A binder at this site had to cover a mostly helical surface on which nonpolar side chains lay among acids and bases. Burying the former is generally favorable, but burying a charge without a partner is costly. The target was an archaeal chorismate mutase domain-containing protein, possibly a single domain of it, and the binder was a 121-residue nanobody. All structures and binding outcomes here were computed, not measured.

Target sequence: MGRTVPTWRIRIEKELGQLEHLKKALNVEDRLALELLVDGVRKRRSAGGMLPAHDVWKPMLISMLLECCQRLYRVEQMLHDLEG

Starting nanobody: QVQLQESGGGLVQPGGSLRLSCAASGRRLSYYNMSWFRQAPGKEREFVATALWSEGRTFYADSVQGRFTVSRDNAKNTVYLQMNSLKPEDTAVYYCAIGRNELRVLSPDYWGQGTQVTVSS

In silico complex, binder last:
Amino acid sequence: MGRTVPTWRIRIEKELGQLEHLKKALNVEDRLALELLVDGVRKRRSAGGMLPAHDVWKPMLISMLLECCQRLYRVEQMLHDLEG
Amino acid sequence: QVQLQESGGGLVQPGGSLRLSCAASGRRLSYYNMSWFRQAPGKEREFVATALWSEGRTFYADSVQGRFTVSRDNAKNTVYLQMNSLKPEDTAVYYCAIGRNELRVLSPDYWGQGTQVTVSS
């Protein structure tokens, strides 16, 4: 029950730590984009733990996609505000 | 049109601190990233830090990470750069800049006139 929940958080942070090698190879703007996706993963750690998955990358990728969708929603709101 | 006015530059000893401000004025100033760049004599202009318009997210060049802090006050359309532990290498003209594209921070739409920061003993 609740006794195994911390393993999920630890596993996610381990995988996010692996991305440091990728960040070193990215230019400034791509590094920023990656950091925004990582923020999206961290925002949704509790929801990710609800998926019955051995592979942490599946819920991590879903979280990154949801972050993209949320940011698109913000752009749509921004466009509506600028029109009116 | 958008106008940017930097202030707070000056002469400071190594290890010292300065706080830069940049006020933006114009129509529809929502949804702008507010950024700092710098240019030392004889060198290319380089990115320093940005404060994105969304979620208060900040982002820094490696050379200033941990020493500089960018912040913004959206009600005043003002961005600040707190510069601590200053080094002679930080000597430059510092420019405020704004742009709408959060992923194109190196290509802002508007620039200020710049303020000189000099770090020398």

Numbering runs sequentially along each chain, not by an antibody scheme. Each round began from the best design so far, the baseline.

## Round 1: position 55

The Glu55 to Asp variant was predicted to bind more strongly, and it became the baseline. In CDR2, the glutamate had formed salt bridges with target Lys43, Arg71 and Arg74, but lay near the like charge of target Glu67. The shorter aspartate kept both arginine bridges and gave up the lysine. Reduced repulsion may have helped, though Glu67 was close again in later models.

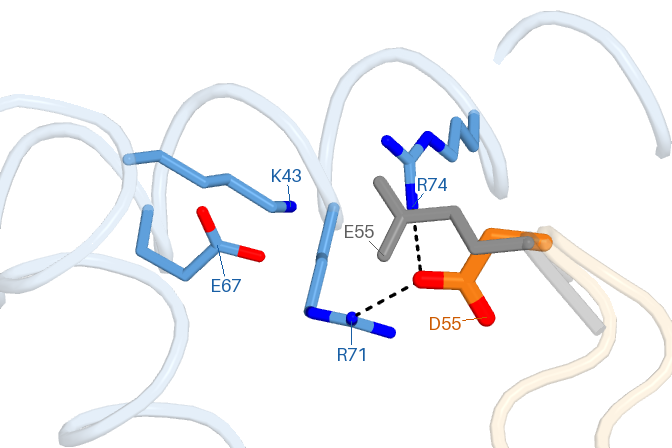
Glu55 to Asp, with the old side chain gray, the new one orange, and target Lys43, Glu67, Arg71 and Arg74 blue. In every panel, a dashed line is a polar contact in that particular model; a bond that most other predictions lack is treated as absent in the text.

## Round 2: positions 28 and 57

For predicted binding, Arg28 to Thr together with Arg57 to Tyr was beneficial, and both were carried forward. In CDR1, Thr28 lost the arginine's contacts with target Asp81 and Leu82. In CDR2, Tyr57 traded salt bridges to target Glu35 and Asp39 for packing across Leu32, Glu35, Leu36 and Asp39, with a hydrogen bond to Glu35. A ring with a polar tip plausibly suited this mixed patch, but neither replacement was tested alone.

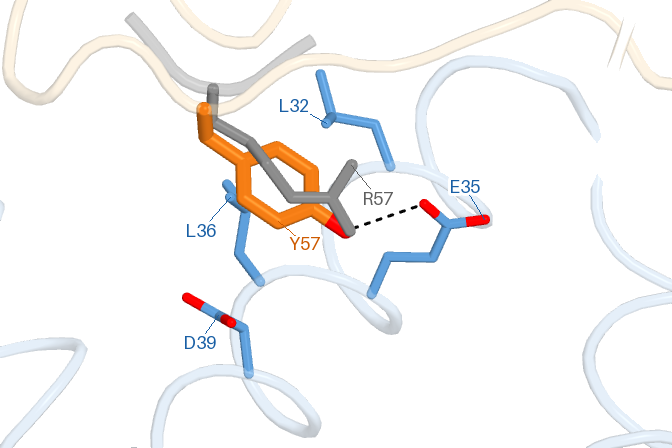
Arg57 to Tyr beside target Leu32, Glu35, Leu36 and Asp39.

## Round 3: position 59

Owing to Phe59 to Val, the modelled complex weakened greatly. The CDR2 ring had lain across target Val28, Arg31, Leu32 and Glu35, whereas the variant could not be placed with confidence. Valine was presumably too short to span that surface.

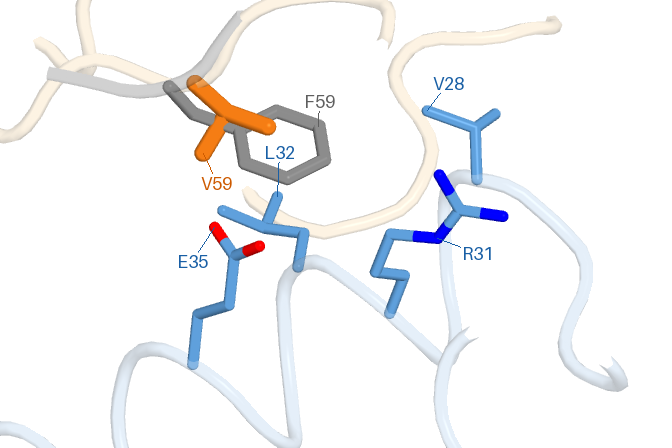
Phe59 to Val with target Val28, Arg31, Leu32 and Glu35.

## Round 4: position 104

The Arg104 to Asn variant was expected to bind about as well as the baseline, and it was not kept. The CDR3 arginine had rested against target Glu29, which asparagine only grazed, suggesting that this contact contributed little.

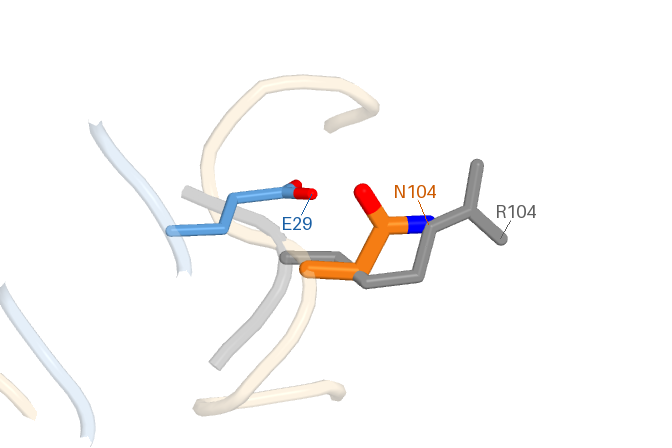
Arg104 to Asn near target Glu29.

## Round 5: position 53

The Trp53 to Arg variant was predicted to bind far less strongly. The CDR2 indole had packed against target Arg74 and Met78, while arginine scarcely reached Met78. Losing a broad ring and adding positive charge near a target arginine could both have hurt.

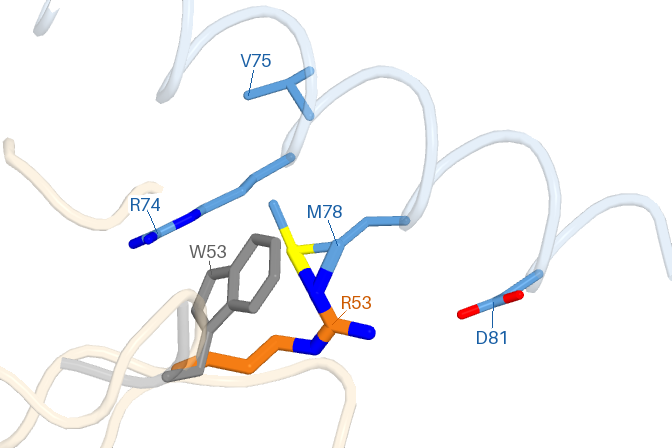
Trp53 to Arg with target Arg74, Val75, Met78 and Asp81.

## Round 6: position 106

As far as predicted binding went, Leu106 to Phe was highly detrimental. The CDR3 leucine had contacted target Val28 and Glu29, with a backbone hydrogen bond to the latter. Phenylalanine also reached target Leu32, but that bond disappeared and binder Leu52 and Trp53 lost packing, as though the extra bulk had shifted the nanobody.

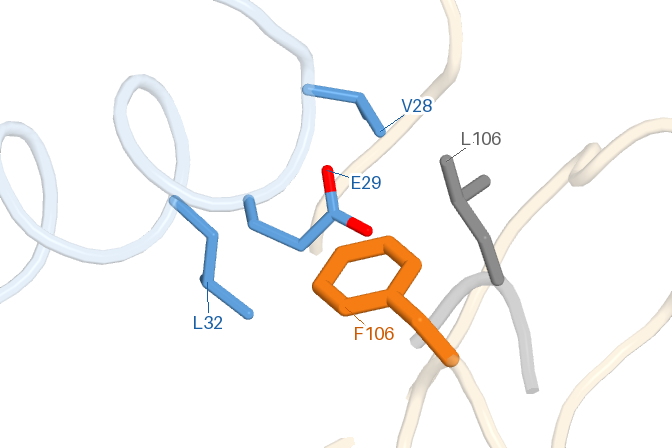
Leu106 to Phe beside target Val28, Glu29 and Leu32.

## Round 7: positions 31 and 52

With Tyr31 to His and Leu52 to Ile, the complex was predicted to weaken. In CDR1, histidine still lay against target Met78 and Asp81 but lacked the tyrosine's hydrogen bond to Asp81. In CDR2, isoleucine kept target Leu32 and lost Leu36. Either loss could have been responsible.

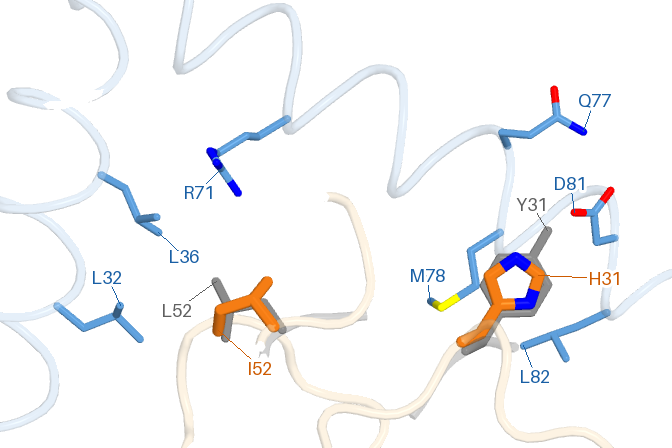
Tyr31 to His and Leu52 to Ile, with target residues including Leu32, Leu36, Met78 and Asp81.

## Round 8: position 55

The Asp55 to Glu variant was expected to bind much less avidly than the baseline. Aspartate had bridged target Arg71 and Arg74, and restoring glutamate left no reliable binding geometry. This agreed with round 1, although glutamate had been accommodated in the starting design, so the severity may have depended on the intervening replacements.

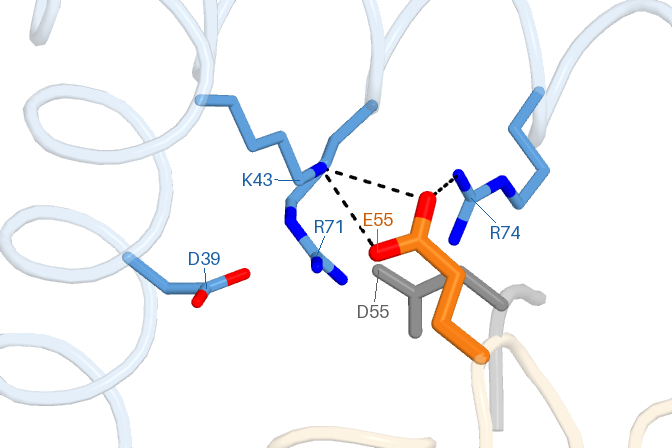
Asp55 to Glu with target Asp39, Lys43, Arg71 and Arg74.

## Round 9: positions 31 and 57

The variant with Tyr31 to Gly and Tyr57 to Pro was predicted to bind far less strongly. No convincing complex emerged once both rings were gone, along with their hydrogen bonds to target Asp81 and Glu35. Flexible glycine and constrained proline might also have altered the loops.

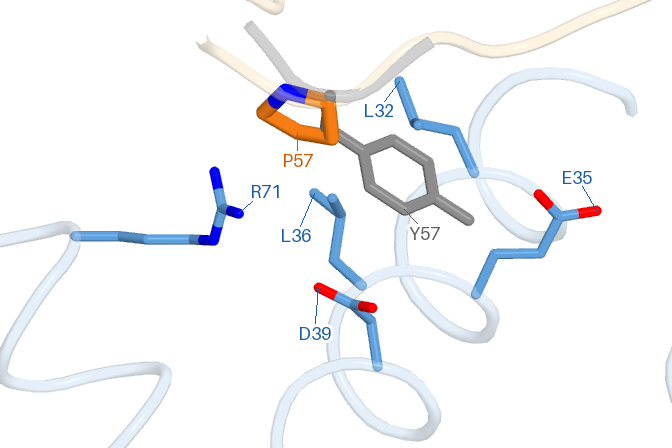
Tyr57 to Pro, overlaid on the baseline pose near target Leu32, Glu35, Leu36 and Asp39.

## Round 10: positions 31 and 53

For computed binding, Tyr31 to Arg with Trp53 to Arg was severely detrimental. Both rings had covered target Met78, and without them the nanobody's placement was uncertain. Trp53 to Arg had already been very costly alone, so this revealed little about binder position 31.

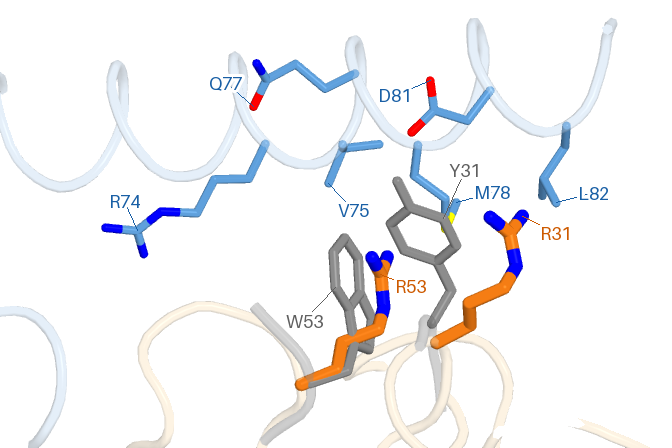
Tyr31 to Arg and Trp53 to Arg, overlaid on the baseline pose near target Arg74, Met78 and Asp81.

## Round 11: position 103

Owing to Leu103 to Lys, the predicted complex weakened sharply. The CDR3 leucine had met target Leu32, whereas lysine merely brushed target Glu29. Binder Val105 and Leu106 both lost their backbone hydrogen bonds to Glu29, suggesting that a charge here unsettled the adjoining loop.

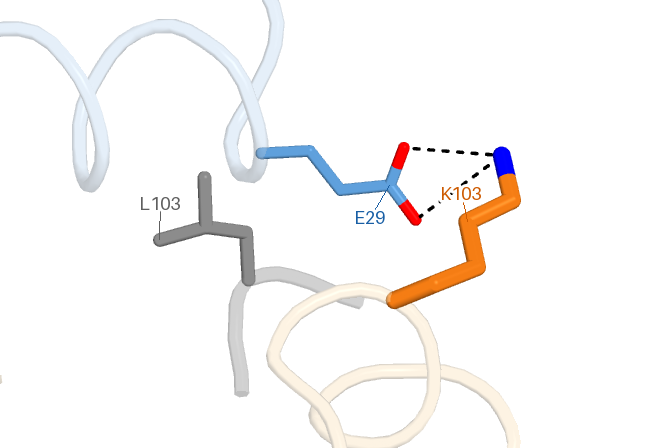
Leu103 to Lys near target Glu29, with the old binder superposed on the new pose.

## Round 12: positions 31, 54 and 57

The variant combining Tyr31 to Arg, Ser54 to Arg and Tyr57 to Ala was expected to bind far less avidly than the baseline. It gave no trustworthy pose. Ser54 in CDR2 had hydrogen-bonded to target Arg71 and touched Arg74, so arginine there risked repulsion, but the loss of both tyrosines was another possible cause.

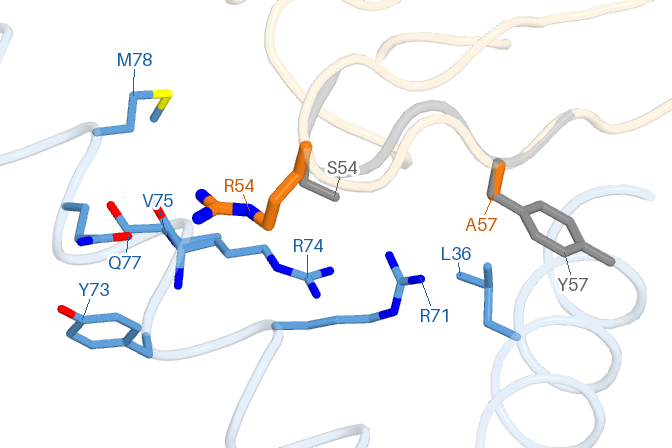
Ser54 to Arg and Tyr57 to Ala, overlaid on the baseline pose near target Leu36, Arg71 and Arg74.

## Round 13: positions 54 and 103

With Ser54 to Trp and Leu103 to Val, the nanobody was predicted to bind much less strongly. Tryptophan stayed against target Arg74 but lacked the serine's hydrogen bond to Arg71. Valine retained target Leu32 and added Ala33, while binder Leu106 came away from target Val28. The missing bond or a shifted CDR3 could explain the drop.

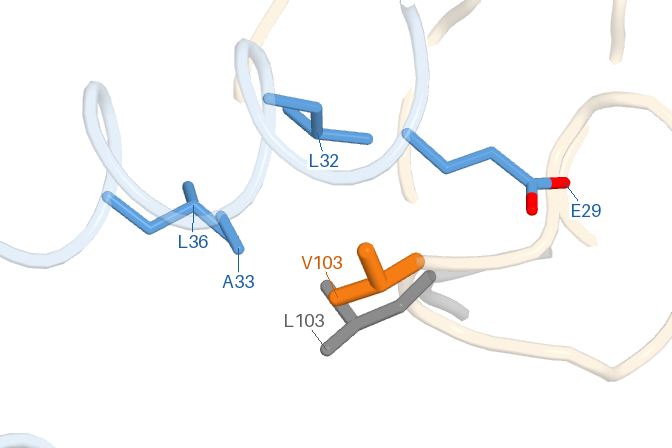
Leu103 to Val with target Glu29, Leu32, Ala33 and Leu36.

## Round 14: positions 57, 104 and 105

In terms of expected binding, Tyr57 to Phe, Arg104 to Lys and Val105 to Ile were together very detrimental. Phe57 kept its packing but lost the hydrogen bond to target Glu35. Lys104 no longer held target Glu29, and Ile105 lost the backbone bond to it. Binder Leu52 and Trp53 also shed packing, which new contacts elsewhere evidently did not offset. Chemically conservative replacements had not conserved the interface.

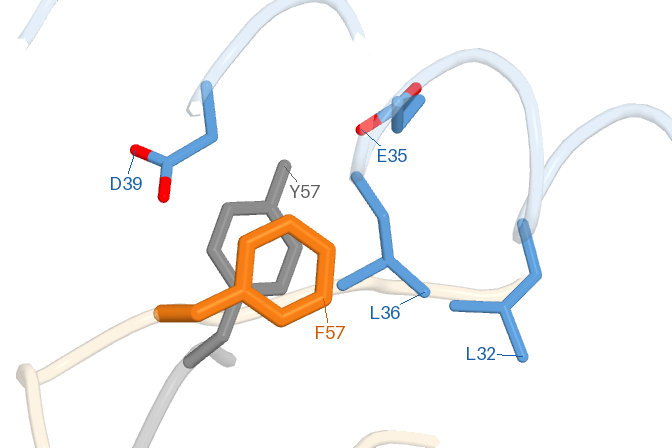
Tyr57 to Phe beside target Leu32, Glu35, Leu36 and Asp39.

## Round 15: positions 31 and 52

After Tyr31 to Leu and Leu52 to Phe, the computed complex was far weaker. Its arrangement was too uncertain to interpret. Leucine could not reproduce the tyrosine's hydrogen bond to target Asp81, and phenylalanine may have crowded target Leu32 and Leu36, where binder Leu52 had fitted.

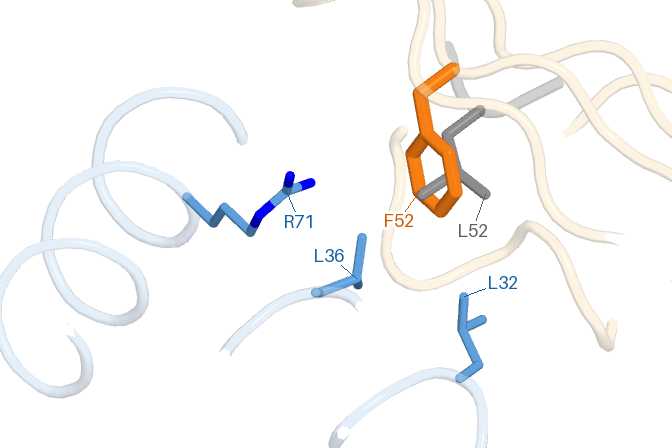
Leu52 to Phe with target Leu32, Leu36 and Arg71.

## Round 16: positions 55, 106 and 107

The variant carrying Asp55 to Thr, Leu106 to Tyr and Ser107 to Glu was expected to bind much less avidly than the baseline. It found no dependable placement. Threonine removed the charge paired with target Arg71 and Arg74, and tyrosine repeated the bulk of round 6. Ser107 in CDR3 had made no lasting contact, and its share was unknown.

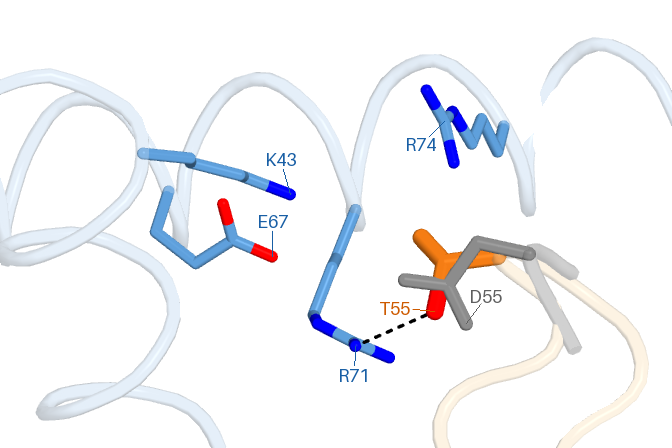
Asp55 to Thr with target Lys43, Glu67, Arg71 and Arg74.

## Round 17: positions 52, 59 and 103

The Leu52 to Ile, Phe59 to Val and Leu103 to Gln variant was predicted to bind far less strongly. All the original side chains had touched target Leu32, and no credible pose remained. Given round 3, Phe59 to Val could have sufficed.

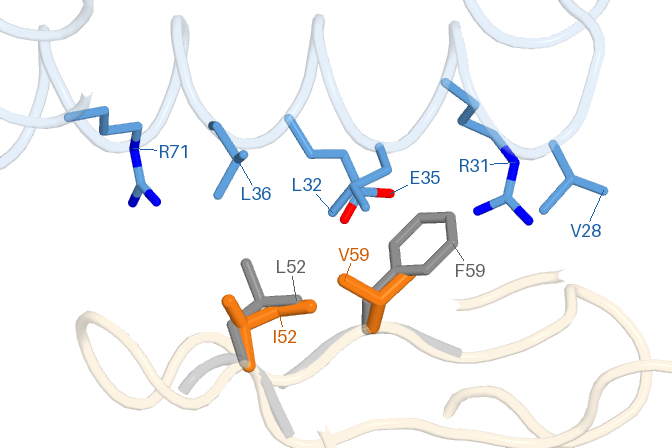
Phe59 to Val and Leu52 to Ile, overlaid on the baseline pose near target Val28, Leu32, Glu35 and Leu36.

## Round 18: positions 28, 100 and 106

As far as predicted binding went, Thr28 to Arg, Arg100 to Met and Leu106 to Glu were jointly beneficial, and all were kept. Restored Arg28 hydrogen-bonded to the backbone of target Asp81 and lay against Leu82. In CDR3, Met100 preserved contact with target Leu82 without a charge, and framework Phe47 regained target Val28. Glu106 kept the leucine's packing and backbone bond, despite approaching the like charge of target Glu29. The gains may have outweighed that repulsion, but no replacement could be credited individually.

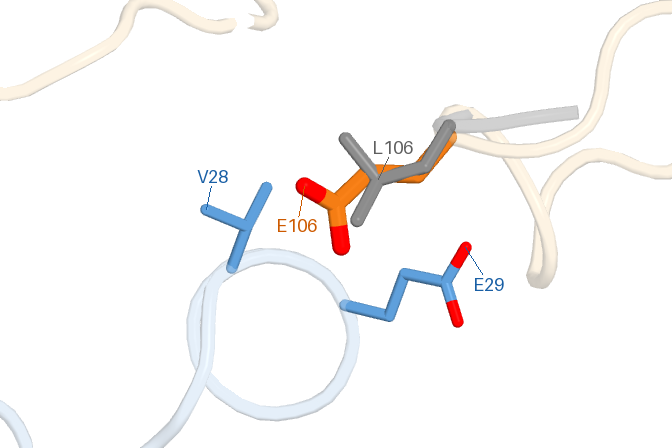
Leu106 to Glu beside target Val28 and Glu29.

## The resulting design and its lessons

The round 18 design was the best overall, with a confidently modelled interface and far better predicted binding than the start. It carried Glu55 to Asp, Arg57 to Tyr, Arg100 to Met and Leu106 to Glu.

Final nanobody: QVQLQESGGGLVQPGGSLRLSCAASGRRLSYYNMSWFRQAPGKEREFVATALWSDGYTFYADSVQGRFTVSRDNAKNTVYLQMNSLKPEDTAVYYCAIGMNELRVESPDYWGQGTQVTVSS

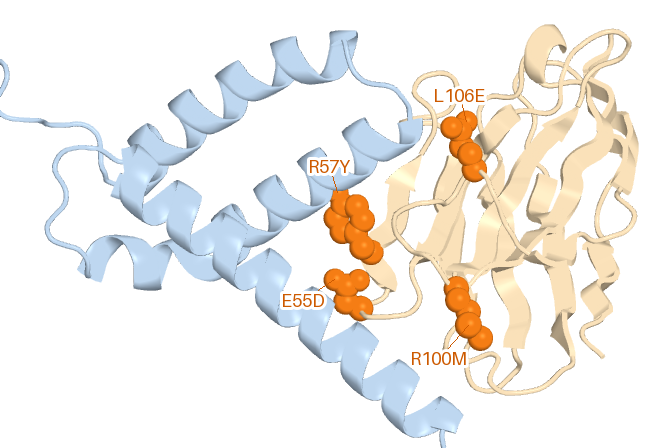
The final complex, with the target pale blue, the binder pale orange and side chains that differ from the start as orange spheres.

The predictions favored broad cover of the target's nonpolar patches: binder Tyr31 and Trp53 over target Met78, and binder Leu52, Tyr57 and Phe59 around target Leu32. Single replacements gave the clearest support to the rings at 53 and 59, and to a short acid at 55 facing target Arg71 and Arg74. Combined replacements suggested keeping the hydroxyls at binder positions 31, 54 and 57, and placing binder Arg28 and Met100 against target Leu82.

The predictions also favored a CDR3 whose backbone at 105 and 106 could hydrogen-bond to target Glu29. Position 104 tolerated asparagine, and 106 accommodated leucine or, alongside other replacements, glutamate. The choices to avoid were a ring at 106, positive charge at 53 or 103, a longer acid at 55 and a small side chain at 59.